# Fitting an antibody to an anti-sigma F factor antagonist

The site on this clostridial anti-sigma F factor antagonist posed a problem of mixed chemistry. Its helices and loops placed hydrophobic side chains close to both acids and bases, so a binder had to cover nonpolar surface while compensating any charges it took out of water.

The binder was an antibody Fv, with its heavy chain (HC) and light chain (LC) each numbered sequentially. All structures and outcomes here were computed, and none was measured.

Target: MKFIFDKQGDTLIVHMQGELDHHSSVSFRNALEGMINKTNAKKLLLDFKGVPFMDSSGVGVIIGRYKSISQRGGQVWVTNLSPQVKKVMEVSGLFNIIKVRK

Starting design: VH: QVQLVQSGAEVKKPGASVKVSCKASGYTYDEYGINWVRQAPGQGLEWMGWIIPIGGLTNYAQKVQGRVTMTADTSTSTAYMDLRSLRSDDTAVYYCAREGDNPDGGGMAVWGQGTTVTVSS VL: DIVMTQTPLSLSVTPGQPASISCKSSQSVLTKGGNNRLYWYLQKPGQPPQLLIYKASNRASGVPDRFSGSGSGTDFTLKISRVEAEDVGIYYCMQGYSASPTFGQGTKVEIK

Modelled complex:
């Protein structure tokens, strides 16, 4: 799984490429944590355009970053969700916590 | 070493509830999904649901929707499965299972030892 | 729900002979990223299930190389090149493609 970080204003944008499962969730968490700390970001936009699959491990990493950012008074959004990824987020109730941004 | 240790066997009457615990050890965080899978005597495996402990988010199998509640206590690294309005066909071994931290992962790589729940009058 | 169908449901094998188990899914479990979210488990007598094969064809850690998985989309096969006494148990396929995993009915493998 690959990540490209882009900062636009006060928003850290994360362009992800690959499938989000148990294996990639570890590197995903570590990459996000490192960049959030380096930039002191308060707004996080997760771009799923390159993510064709996610399981429950991906939900866990998103919640973990949401809690970390929220403790700083910040916000987390997701965008460009594939149908499979959107379904996993829907059935878990993640949309009650994380907003979709167009 | 990742381990899942479950609570002991239970004998219940129809209409009662049971709460099975699953204590995790050997890893640092509750971002991993915990699955609950049951197996009636002589039958196959039946997935019941999963919980994401850090957020308490759940997804339940339709067959048990409305009767099951899955919770987690991140301070004790313990997940719980509460099954209500028990029937004799809820007699089964109940497993918790975690998705593996193996880099090639997916699937349920770590399993608890199982908890036998017997529902009889 | 994605329905997983295993055949045969029971298999009796002479020691040292091969065994083959089929698993078919009611819809494709192949992601657009090219991964088959299909898993095989062995449940030995009196034990919890253990993961054998992940993503259709990859052996889990510690699994002997006599176990191999193949297939794609909707049709999958588990092969044991030479069945040993320790391979006795019930084999399950499972899909991890949807938000709600589902298992096949199981295939009981015995030594005759």
């Amino acid at each position: 799984m690959k990540f490209i970080f882009d900062k636009q204003g006060d928003t850290l944008i994360v362009h992800m490429q690959g499938e989000l499962d148990h294996h990639s969730s570890v590197s995903f968490r570590n990459a996000l944590e490192g960049m959030i700390n380096k930039t002191n970001a308060k707004k996080l936009l997760l771009d799923f355009k390159g993510v064709p699959f996610m399981d429950s491990s991906g939900v866990g990493v998103i919640i973990g970053r949401y809690k970390s950012i929220s403790q700083r008074g910040g916000q987390v959004w997701v965008t460009n969700l594939s149908p499979q990824v959107k379904k996993v987020m829907e059935v878990s109730g993640l949309f009650n916590i994380i907003k979709v941004r167009k | 070493q990742v381990q899942l240790v479950q609570s002991g066997a239970e004998v219940k009457k129809p209409g009662a509830s049971v709460k099975v615990s699953c204590k995790a050890s050997g890893y640092t965080y509750d971002e991993y999904g915990i699955n609950w899978v049951r197996q009636a005597p002589g039958q196959g495996l039946e997935w019941m649901g999963w919980i994401i402990p850090i957020g308490g988010l759940t997804n339940y199998a339709q067959k048990v929707q409305g009767r099951v509640t899955m919770t987690a206590d991140t301070s004790t690294s313990t997940a719980y499965m509460d099954l209500r309005s028990l029937r004799s066909d809820d007699t089964a071994v109940y497993y918790c299972a975690r998705e593996g931290d193996n880099p090639d992962g997916g699937g349920m790589a770590v399993w608890g030892q199982g908890t036998t729940v017997t529902v009889s009058s | 729900d994605i329905v997983m169908t295993q055949t045969p449901l029971s298999l009796s094998v002479t020691p040292g002979q091969p065994a083959s188990i089929s698993c078919k899914s009611s819809q494709s479990v192949l992601t657009k990223g090219g991964n088959n979210r299909l898993y095989w488990y062995l449940q030995k007598p009196g034990q919890p299930p253990q993961l054998l094969i992940y993503k259709a064809s990859n052996r889990a850690s510690g699994v002997p190389d006599r176990f191999s998985g193949s297939g794609s989309g909707t049709d999958f096969t588990l092969k044991i090149s030479r069945v040993e006494a320790e391979d006795v148990g019930i084999y399950y396929c499972m899909q991890g493609y949807s938000a709600s995993p589902t298992f096949g009915q199981g295939t009981k493998v015995e030594i005759k």

## 1. LC N35W

LC Asn35 lay against target Glu19 and hydrogen-bonded to it. The mutant's predicted binding paralleled that of the starting design, which remained the running best. Tryptophan kept the packing without the hydrogen bond, and a new salt bridge between LC Lys55 and target Asp21 may have offset the loss.

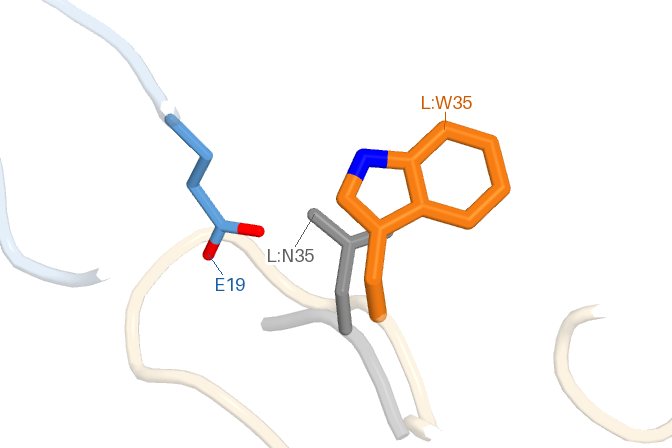
LC N35W beside target Glu19, with the old side chain gray, the new one orange and the target blue. The close-ups each come from a single predicted structure, whose polar contacts are dashed; only those that persist from model to model count as bonds in the text.

## 2. LC T31S + LC R37G

LC Thr31 hydrogen-bonded to target Glu19, LC Arg37 formed salt bridges with target Glu19 and Asp21, and both touched target Phe53. The predicted change in binding was a large decrease. No reliable pose emerged. Trimming both side chains probably removed polar and nonpolar support together.

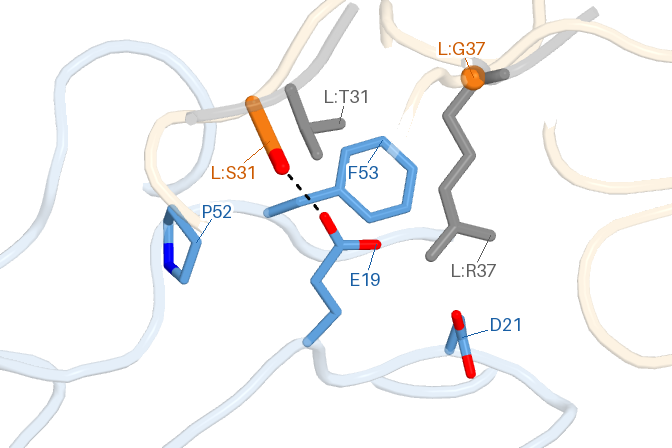
LC T31S + LC R37G with target Glu19, Asp21, Pro52 and Phe53.

## 3. LC K32G + LC R37Y

LC Lys32 only grazed target Pro52, whereas LC Arg37 engaged target Glu19, Asp21 and Phe53. The modelled grip was about as tight as before, and neither mutation was kept. Tyrosine hydrogen-bonded to both acids and still covered Phe53, suggesting that a neutral donor could stand in for arginine. LC Lys55 also paired with target Asp21, while LC Tyr97 lost its packing against target Gln84.

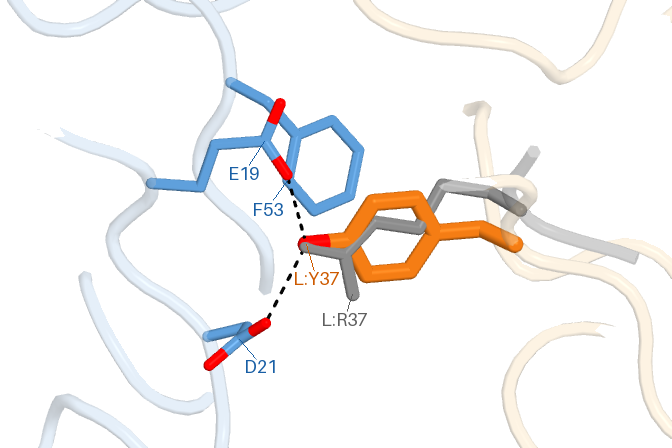
LC R37Y with target Glu19, Asp21 and Phe53.

## 4. HC L57I + LC K32S

HC Leu57 rested on target Ile63, Ser92, Leu94 and Ile97, while LC Lys32 brushed target Pro52. Against the running best, the computed outcome was negative for binding. Isoleucine retained only Ile63 and Ser92, perhaps because branching nearer the backbone fitted this patch less well. Serine stayed peripheral, but LC Gly33 lost its backbone hydrogen bond to target Glu19, so either mutation could have contributed.

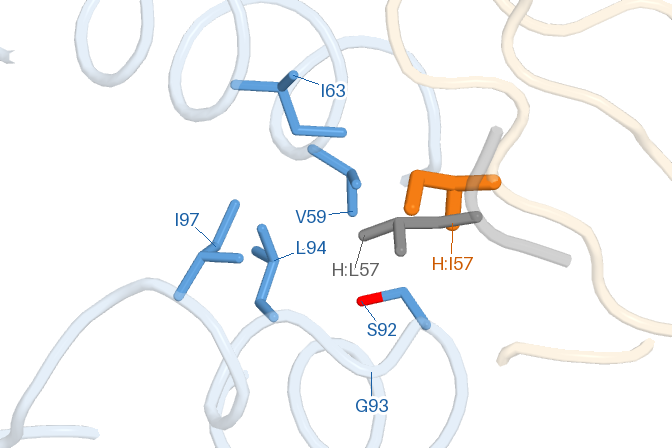
HC L57I with target Ile63, Ser92, Leu94 and Ile97.

## 5. HC E31Q + LC Y97S

HC Glu31 formed salt bridges with target Arg29 and Arg65. LC Tyr97 met target Gln84 through packing and a backbone hydrogen bond. For predicted binding, the pair was severely detrimental. The mutant could not be placed with confidence, and the lost charge and lost aromatic ring were both plausible causes.

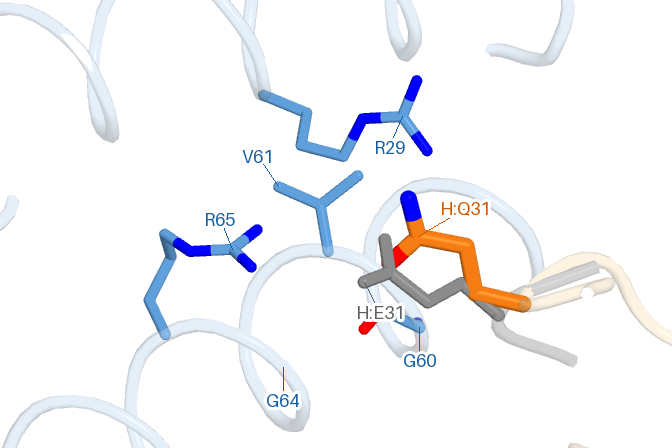
HC E31Q with target Arg29, Gly60 and Arg65.

## 6. HC E31D + HC I52P

HC Glu31 bridged the target arginines, and HC Ile52 lay on target Ser56 and Val59. In predicted binding, this mutant fell far short of the running best. It gave no dependable pose. The shorter acid may have lacked reach, or proline may have distorted the second HC binding loop.

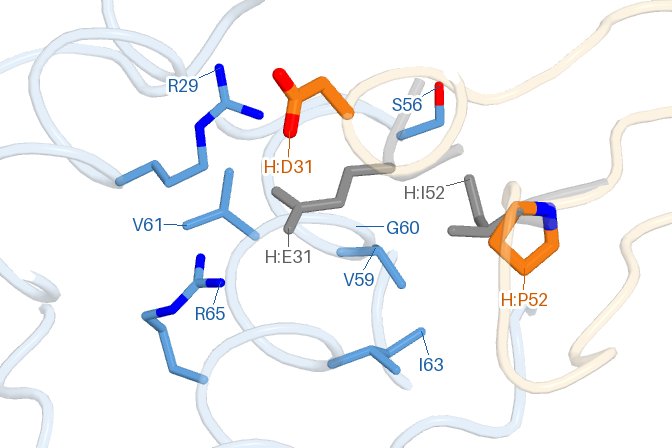
HC E31D + HC I52P, laid onto the earlier pose, with target Arg29, Ser56, Val59 and Arg65.

## 7. HC G33A + HC G100M

HC Gly33 scarcely reached target Ser56, and HC Gly100 was similarly marginal at target His22. The computed change in binding was an increase, and both mutations entered the running best.

Alanine remained marginal, but HC Met100 and HC Asn102 gained backbone hydrogen bonds to His22. LC Arg37 meanwhile lost its salt bridge to target Glu19. Replacing flexible glycines may have steadied the loops, although neither mutation was tested alone.

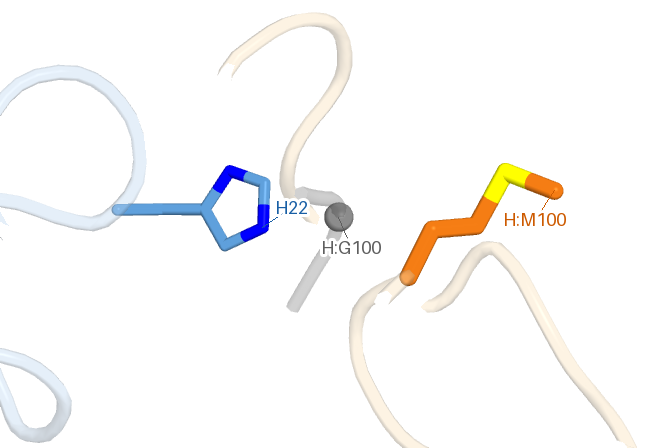
HC G100M beside target His22.

## 8. HC I54Q + LC N35E

HC Ile54 packed against target Ile63 and Lys67, with a backbone hydrogen bond to the latter. LC Asn35 hydrogen-bonded to target Glu19. The predicted grip was far looser than before, and no trustworthy pose resulted. Glutamine probably suited the nonpolar contact poorly, while the new glutamate may have repelled Glu19.

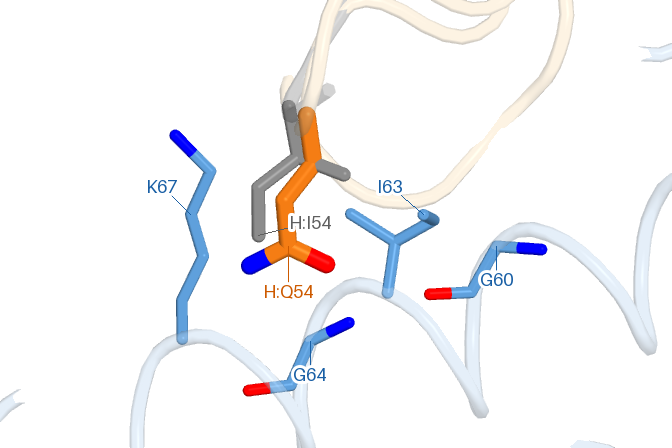
HC I54Q, laid onto the earlier pose, with target Gly60, Ile63, Gly64 and Lys67.

## 9. HC Y29N + LC G33L

HC Tyr29 leaned on target Arg29, and LC Gly33 made a backbone hydrogen bond to target Glu19. The computed comparison with the running best was positive for binding, so both mutations were carried forward.

Asparagine largely gave up the Arg29 contact. Leucine traded the hydrogen bond for packing across target Gly18, Glu19 and Pro52, and LC Arg37 regained its salt bridge to Glu19. Better coverage of these target loops offered a plausible reason, though the HC mutation may also have helped.

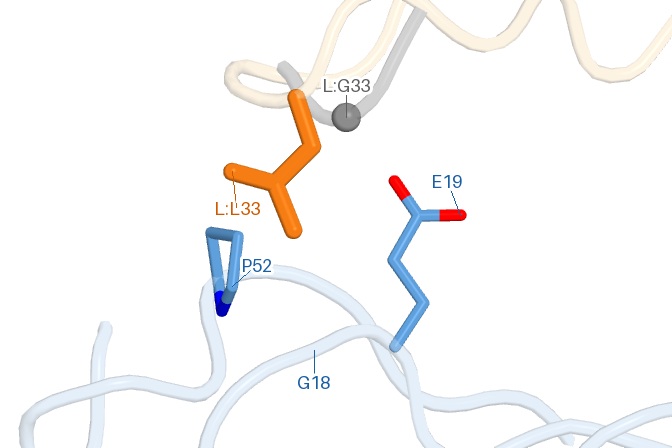
LC G33L with target Gly18, Glu19 and Pro52.

## 10. LC L33H

LC Leu33 covered target Gly18, Glu19 and Pro52. As far as predicted binding went, histidine was detrimental. It touched the same residues, so the contacts alone did not explain the result. A flat, polar ring may have been costlier to bury than leucine.

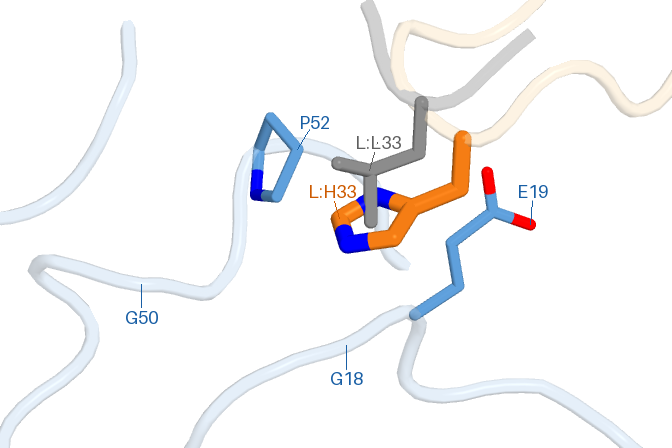
LC L33H with target Gly18, Glu19, Gly50 and Pro52.

## 11. HC G55S + HC N102D

HC Gly55 skimmed target Ile63 and Lys67, and HC Asn102 made a backbone hydrogen bond to target His22. The mutant's modelled binding greatly underperformed the running best.

Serine packed against Ile63 and aspartate kept the hydrogen bond. HC Tyr32 lost its packing against target Ser57, which hardly explained so large a fall. The loop may have needed glycine's backbone freedom, or the added charge may have been unwelcome near the target's acids.

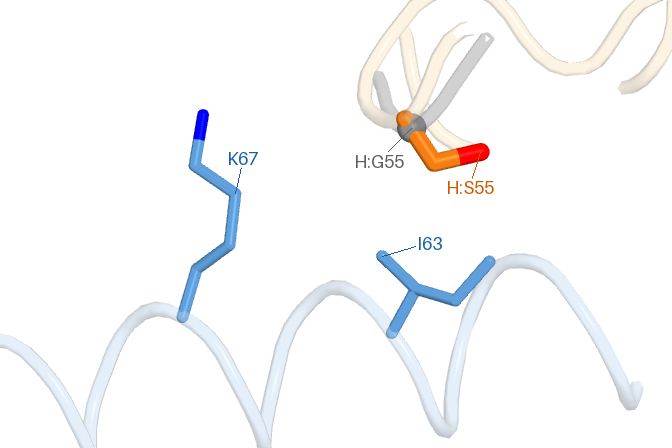
HC G55S with target Ile63 and Lys67.

## 12. HC G55A + LC L33V

HC Gly55 sat at the fringe of target Ile63 and Lys67, while LC Leu33 spanned target Gly18, Glu19 and Pro52. Predicted binding showed a decrease. Alanine met Ile63 and valine kept leucine's partners, but HC Tyr32 lost contacts with target Ser25 and Ser57, as did HC Leu57 with target Gly93. A shifted HC loop or valine's shorter reach could have been responsible.

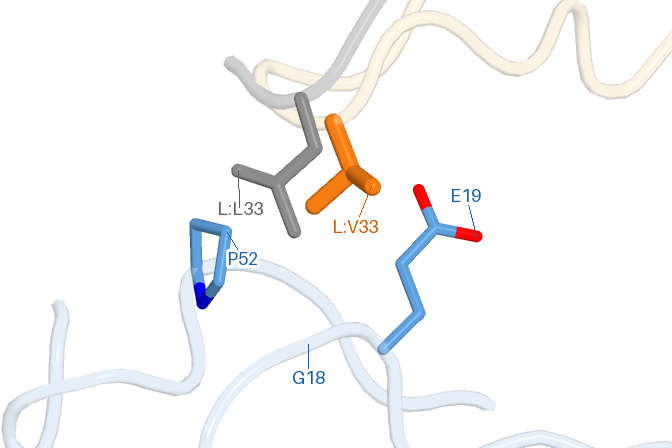
LC L33V with target Gly18, Glu19 and Pro52.

## 13. HC E31D

HC Glu31 touched target Gly60 while pairing with target Arg29 and Arg65. The computed grip was looser than before. Aspartate kept Arg29 and Gly60 but lost Arg65, and HC Ile54 stopped packing against target Lys67. With charge unchanged, the missing methylene was the likely cause. The steeper fall in mutant 6 suggested an added cost from proline, albeit in a different background.

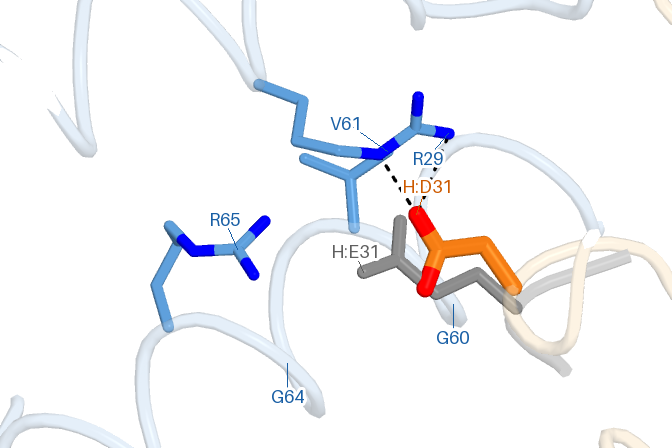
HC E31D with target Arg29, Gly60 and Arg65.

## 14. HC E99P

HC Glu99 touched target His22 and hydrogen-bonded to target Ser57, with its carboxylate near target Asp55. The computed outcome was positive for binding, and the mutant became the running best.

Proline kept the His22 contact, and HC Ile52 reached target Ile63. The Ser57 hydrogen bond disappeared, along with those from HC Tyr32 to target Ser25 and from the HC Pro103 backbone contact with target His23. Relief of repulsion from Asp55 probably outweighed these losses, perhaps aided by a stiffer loop.

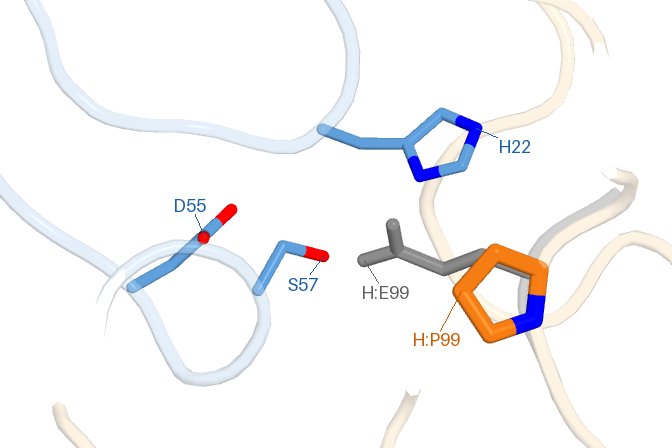
HC E99P with target His22, Asp55 and Ser57.

## 15. HC Y32Q

HC Tyr32 now rested on target His22. For predicted binding, the mutation was essentially neutral, and tyrosine was retained. Glutamine instead hydrogen-bonded to target Ser57, and HC Pro103 recovered its backbone hydrogen bond with target His23. The polar gains apparently balanced the lost packing.

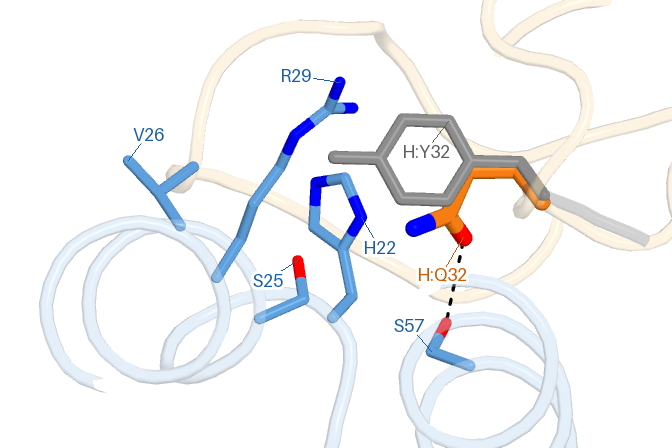
HC Y32Q with target His22, Ser25 and Ser57.

## What the target wanted

The best design overall was mutant 14, carrying HC Y29N + G33A + E99P + G100M and LC G33L. It was predicted to bind far better than the start, with a confidently modelled interface.

Final design: VH: QVQLVQSGAEVKKPGASVKVSCKASGYTNDEYAINWVRQAPGQGLEWMGWIIPIGGLTNYAQKVQGRVTMTADTSTSTAYMDLRSLRSDDTAVYYCARPMDNPDGGGMAVWGQGTTVTVSS VL: DIVMTQTPLSLSVTPGQPASISCKSSQSVLTKLGNNRLYWYLQKPGQPPQLLIYKASNRASGVPDRFSGSGSGTDFTLKISRVEAEDVGIYYCMQGYSASPTFGQGTKVEIK

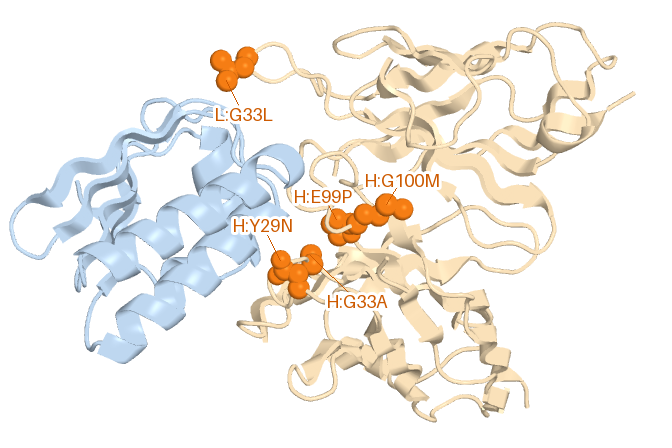
The final complex, with the target pale blue, the binder pale orange and side chains differing from the start as orange spheres.

The predictions favored an acid at HC 31 long enough to span target Arg29 and Arg65. Opposite target Glu19 and Asp21, they favored hydrogen-bond donors, supplied by LC Thr31 and Arg37, with tyrosine tolerated at LC 37 in a double mutant. Nonpolar packing came from HC Trp50, Ile52, Ile54 and Leu57 on the target helices, and from LC Leu33 by target Pro52. Near target His22 and Asp55, uncharged HC Pro99 was preferred to glutamate, and HC Ala33 and Met100 were favored as a pair.

The predictions argued against shortening HC Glu31 or placing histidine at LC 33. With less certainty, because the mutations came in pairs, they also disfavored stripping LC Arg37 to glycine, replacing HC Gly55, disturbing the aliphatic residues around it, or adding acids at LC 35 and HC 102.